The target is the UPF0237 protein NCTC13149_01812 from Bacillota.

Target sequence: MKAVITIIGKDKPGIVHESTGLLVKYNINIIDITQTILEDFFTMIMIVDISNLGDKFENLINDYDILSKNLSVKIKVMHEDIFNAMHKI

Starting nanobody (VHH), numbered sequentially along the chain: QVQLQESGGGLVQPGGSLRLSCAASGSISRILLIGWYRQVPGKERELVATITRGGHTNFADSARGRFTISRGNAKNTVYLQMNNLKPEDTAVYYCWSINLYDPGGDTWGQGTQVTVSS

All structures and effects on binding are computed estimates, and none has been tested experimentally.

The first mutant combines N58R, W96T and L100N in the binder, and its predicted affinity comes out far behind that of the starting design, which serves as the reference. In the reference, N58 (CDR2) rests against target K69 and N70, while W96 and L100 (CDR3) cover target I66 and target G21 and V24, respectively. The mutant cannot be placed reliably on the target. Lost hydrophobic surface or an arginine beside target K69 could be responsible, but the three effects cannot be separated.

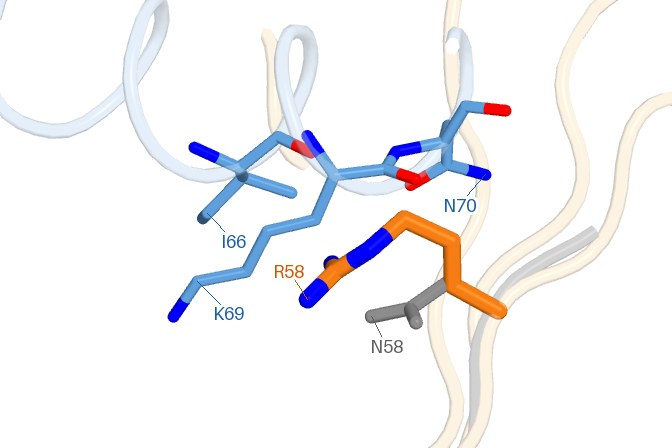
N58R near target I66, K69 and N70, with the mutant overlaid on the reference pose (old side chain gray, new side chain orange, target residues blue). These views use one predicted model apiece and draw its polar contacts as dashes; the discussion ignores those that don't recur across predictions.

Relative to the reference, T50L is predicted to strongly disfavor complex formation. Binder T50, in CDR2, hydrogen-bonds to target N70, with both backbone and side-chain interactions, and the leucine mutant has no dependable binding pose. Leucine lacks the hydroxyl and is bulkier, so it probably removes a polar contact while crowding the site.

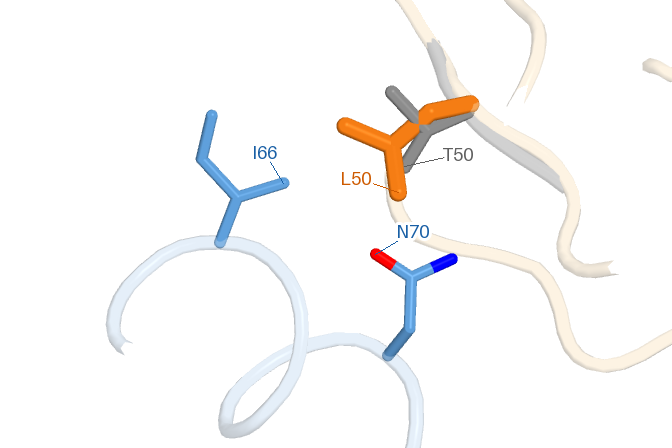
T50L beside target I66 and N70, overlaid on the reference pose.

For Y101S, predicted target affinity is much lower than for the reference. Binder Y101, in CDR3, lies against target V24 and forms a backbone-to-backbone hydrogen bond with it. With serine, the complex is no longer modeled with confidence. Serine could make the same backbone bond, which suggests that the tyrosine side chain helps hold the loop in place.

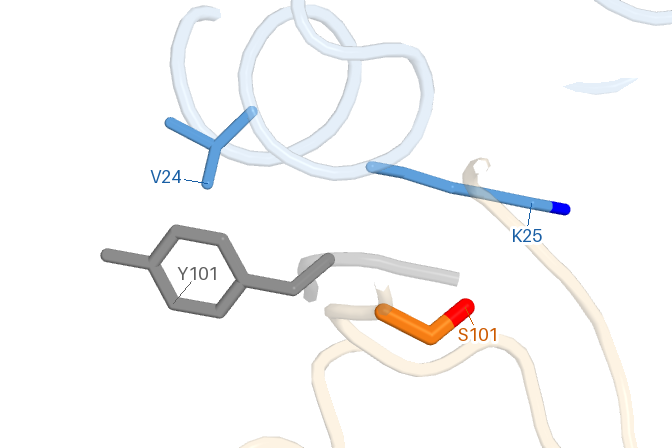
Y101S beside target V24 and K25, overlaid on the reference pose.

Y101V is judged highly detrimental to predicted binding. It too yields no reliable complex in place of the reference's packing and backbone bond at target V24. Hydrophobicity alone therefore appears insufficient here, perhaps because a short, branched side chain cannot reproduce the reach and flat face of tyrosine.

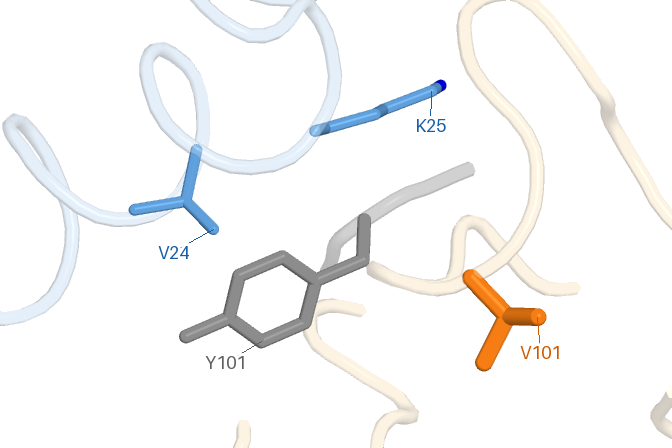
Y101V with target V24 and K25.

G104E is expected to make the binder about as potent at binding the target as the reference. Binder G104, in CDR3, only grazes target K56, whereas the glutamate forms a salt bridge with it. A peripheral ion pair may gain little over leaving both charges in water, and the substitution is not carried forward.

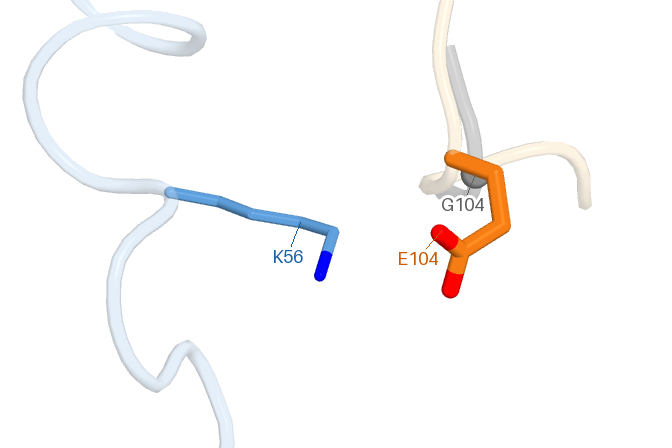
G104E with target K56.

The predicted affinity of the L33F/G104S mutant falls far behind that of the reference. Binder L33, in CDR1, contacts I66 on a target helix, and G104 makes only its glancing contact with target K56. The mutant's placement is uncertain. Since position 104 accepts glutamate, crowding by the phenyl ring is the more plausible cause, although neither substitution is examined alone.

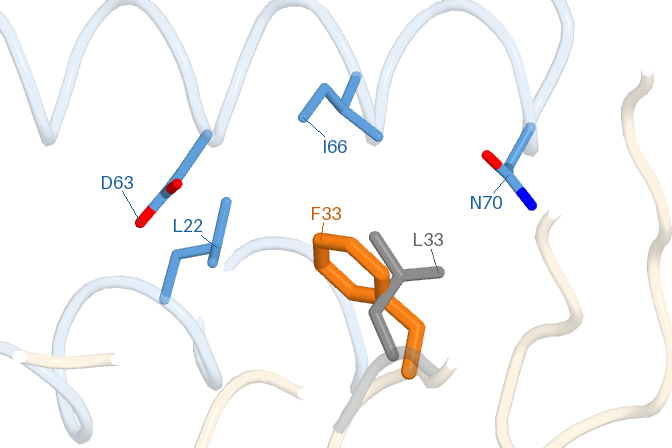
L33F among target L22, D63, I66 and N70, overlaid on the reference pose.

Compared with the reference, R53H appears in the model to greatly disfavor complex formation. Binder R53, in CDR2, has only marginal contact with target H17 and E18, yet the histidine mutant finds no convincing pose. Such slight contacts do not explain the size of the effect, though a positive charge near target E18 may help at a distance.

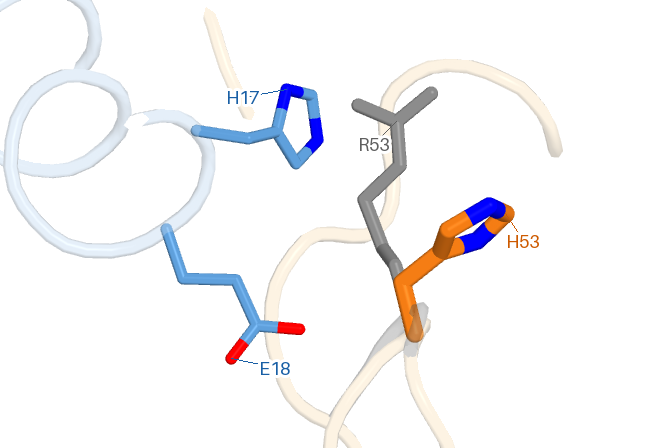
R53H with target H17 and E18.

With L33I, computed target affinity is higher than that of the reference. The leucine packs against target I66, whereas the isoleucine engages the neighboring L67. Elsewhere, binder R53 now rests on target H17 and binder H56 on target N70. Moving the branch point preserves size and hydrophobicity, and may let both CDR1 and CDR2 sit more snugly. This mutant becomes the reference.

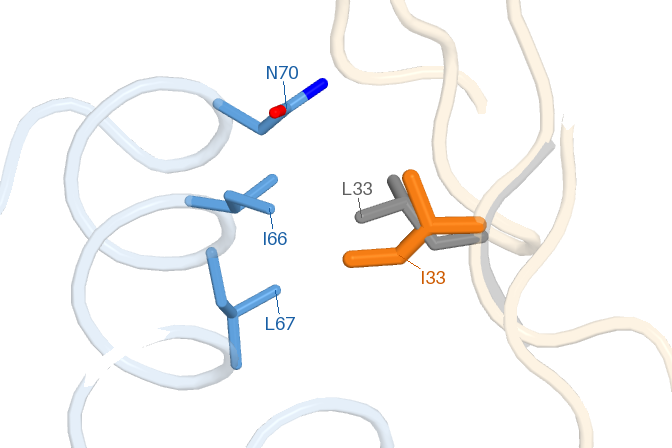
L33I with target I66, L67 and N70.

The predicted effect of L32D together with T57S is severely detrimental. Binder L32, in CDR1, covers target G21 and L22, while T57, in CDR2, lies at the edge of contact with target N70. No trustworthy complex emerges for the mutant. Burying a carboxylate against this nonpolar patch is a likely cost, but a contribution from T57S cannot be excluded.

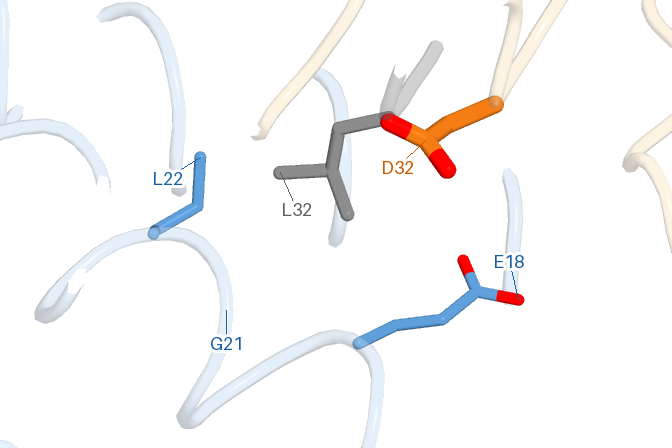
L32D with target E18, G21 and L22.

Together, I51R, G54E and L100K are predicted to render the binder more potent at binding the target. Binder position 51, in CDR2, remains barely in contact with target N70. E54 keeps the backbone hydrogen bond that glycine makes to target E18 and adds packing against it, despite bringing two negative charges close. K100 retains the leucine's contact with target V24, presumably through its aliphatic stem, but gives up target G21.

The backbone bond between binder Y101 and target V24, seen in the starting design, is also regained, while binder R53 loses its packing on target H17. These mixed changes do not identify the source of the gain. All three substitutions pass into the new reference.

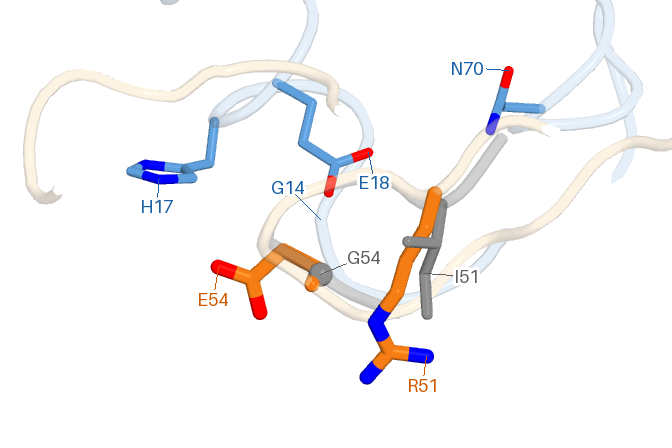
G54E and I51R with target G14, H17, E18 and N70.

Set against this reference, the modeled affinity of the T50S/D102E mutant comes out ahead. Binder S50 preserves the threonine's hydrogen bonds to target N70, consistent with a need for a small, hydroxyl-bearing residue. In CDR3, E102 keeps both the aspartate's charge and its backbone-to-backbone bond with target K25. The essentially unchanged contacts leave the improvement unexplained, and neither substitution can be credited alone. Both are carried forward in the reference.

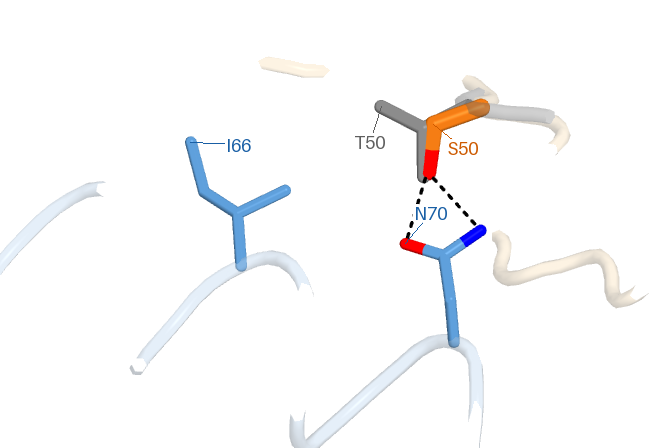
T50S with target I66 and N70.

Relative to the reference, R53S with N99L is expected to disfavor complex formation. Before and after substitution, binder position 53 only brushes target H17 and E18, and position 99, in CDR3, only brushes target K25. The contacts thus offer no explanation. As with R53H, removal of the arginine accompanies a predicted loss, but N99L could also contribute.

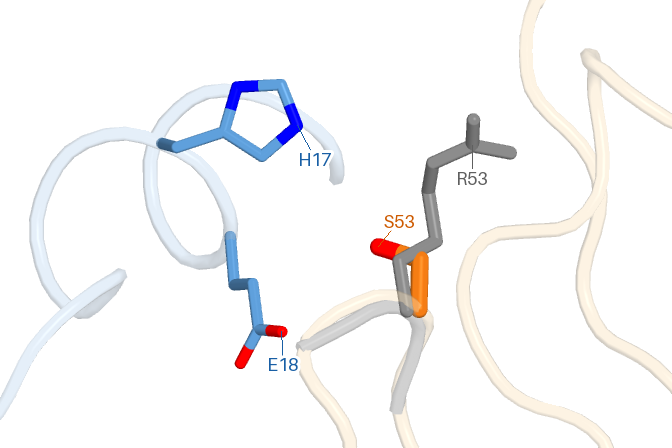
R53S with target H17 and E18.

For the L32N/R51K mutant, predicted target affinity is far lower than for the reference. Binder R51 has little contact with target N70, and lysine conserves its charge, whereas asparagine puts a polar amide where L32 covers target G21 and L22. The mutant's binding mode is unresolved. The parallel with L32D points toward a need for hydrophobic packing at position 32, without isolating it.

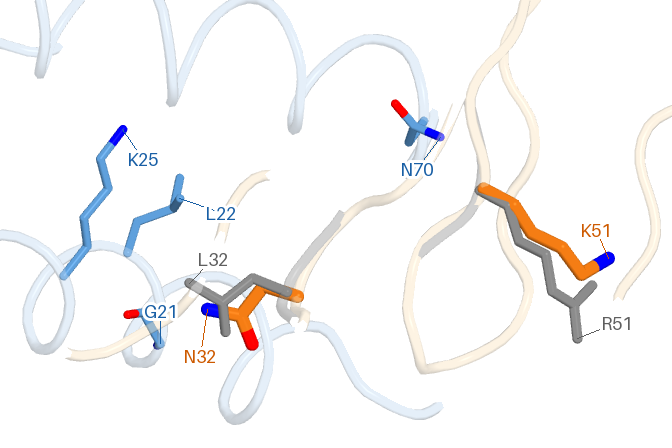
L32N and R51K with target G21, L22, K25 and N70, overlaid on the reference pose.

The combination of L32T, Y101F and E102N is assessed as strongly detrimental to predicted binding. It shortens the binder side chain over target G21 and L22, removes the hydroxyl from the ring at target V24, and neutralizes the residue whose backbone pairs with target K25. The resulting complex is too uncertain to interpret. Any of the three could be responsible, so tolerance of phenylalanine at position 101 remains unknown.

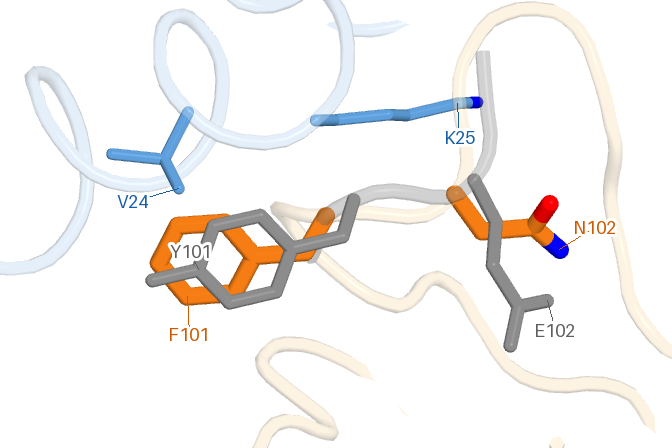
Y101F and E102N beside target V24 and K25, overlaid on the reference pose.

Y101K is predicted to leave the binder much less potent at binding the target. The binder adopts a different pose, in which the packing and backbone bond of Y101 at target V24 give way to backbone hydrogen bonds from K101 to target N29 and I30. These new bonds apparently do not compensate. Like serine and valine, lysine lacks the aromatic ring that may anchor the original arrangement.

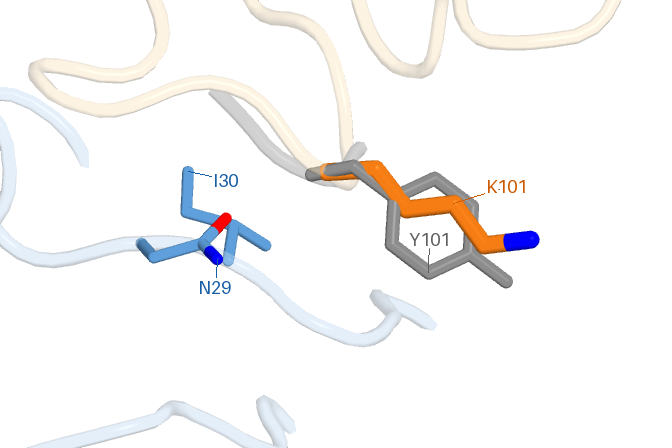
Y101K with target N29 and I30, with the reference binder overlaid on the mutant's pose.

The computed affinity of the E102Y mutant trails that of the reference by a wide margin. The pose shifts, and the backbone pairing of binder E102 with target K25 is replaced by a backbone hydrogen bond from Y102 to target N29. Either added bulk or lost charge could disturb the way CDR3 lies along the target.

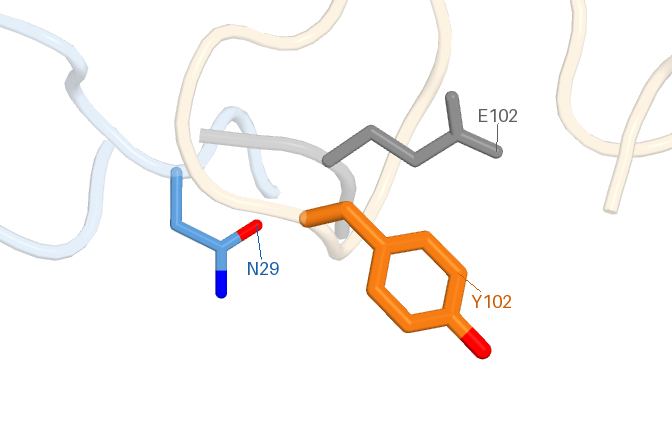
E102Y with target N29, with the reference binder overlaid on the mutant's pose.

Measured against the reference model, E102Q is predicted to sharply disfavor complex formation. Glutamine is nearly the size of glutamate and could offer target K25 the same backbone bond, yet no well-defined complex results. This implicates charge rather than bulk, and fits the acceptance of aspartate and glutamate but not tyrosine. No salt bridge is seen for binder E102, so its charge may act at longer range or shape the loop.

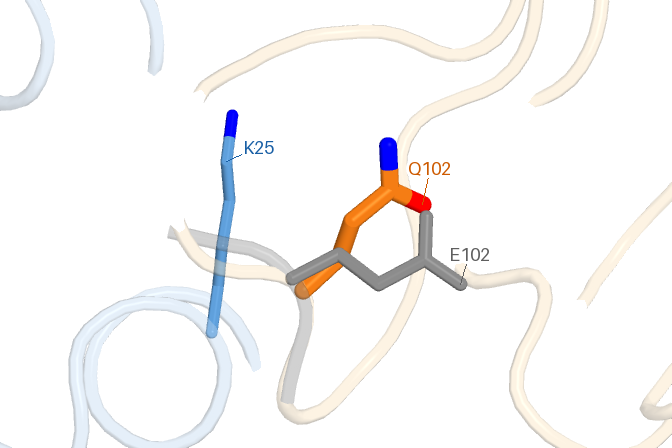
E102Q beside target K25, overlaid on the reference pose.

The best design overall carries L33I, T50S, I51R, G54E, L100K and D102E. Its interface is modeled with confidence, and its predicted binding is far better than that of the starting nanobody.

Final sequence: QVQLQESGGGLVQPGGSLRLSCAASGSISRILIIGWYRQVPGKERELVASRTREGHTNFADSARGRFTISRGNAKNTVYLQMNNLKPEDTAVYYCWSINKYEPGGDTWGQGTQVTVSS

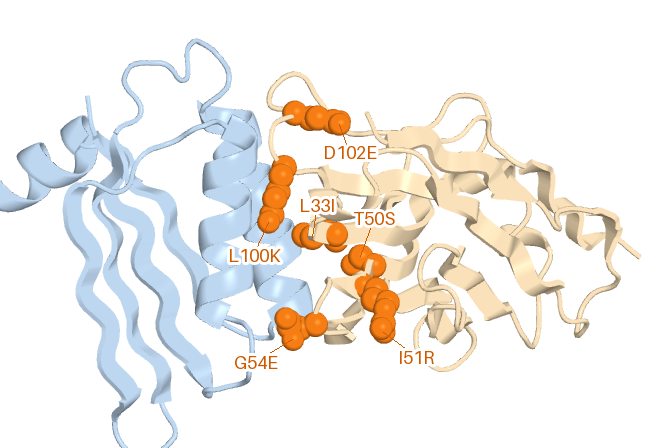
The final complex, with the target in pale blue, the binder in pale orange and the side chains that differ from the start as orange spheres.

The predictions favor a binder that places aliphatic CDR1 side chains against the target's helices: leucine at position 32 over target G21 and L22, and isoleucine at 33 against target L67. Binder W96 on target I66 and I98 on target K25 and D63 extend this packing, although neither is varied alone.

In CDR2, the models favor serine or threonine at binder position 50 to hydrogen-bond with target N70, which binder T52, H56 and N58 also contact. Target E18 is held by binder T52 and the backbone of position 54, and arginine is preferred at 53 despite its slight contact. In CDR3, the favored arrangement pairs the binder's backbone with target V24 and K25, using tyrosine at 101 and an acidic residue at 102, while binder D106 forms a salt bridge with target K25.

The predictions argue against leucine at binder position 50, histidine at 53, nonaromatic replacements at 101 and neutral residues at 102. On the weaker evidence of combined substitutions, they also disfavor polar residues at 32 and phenylalanine at 33. An added salt bridge to target K56 brings no clear predicted benefit.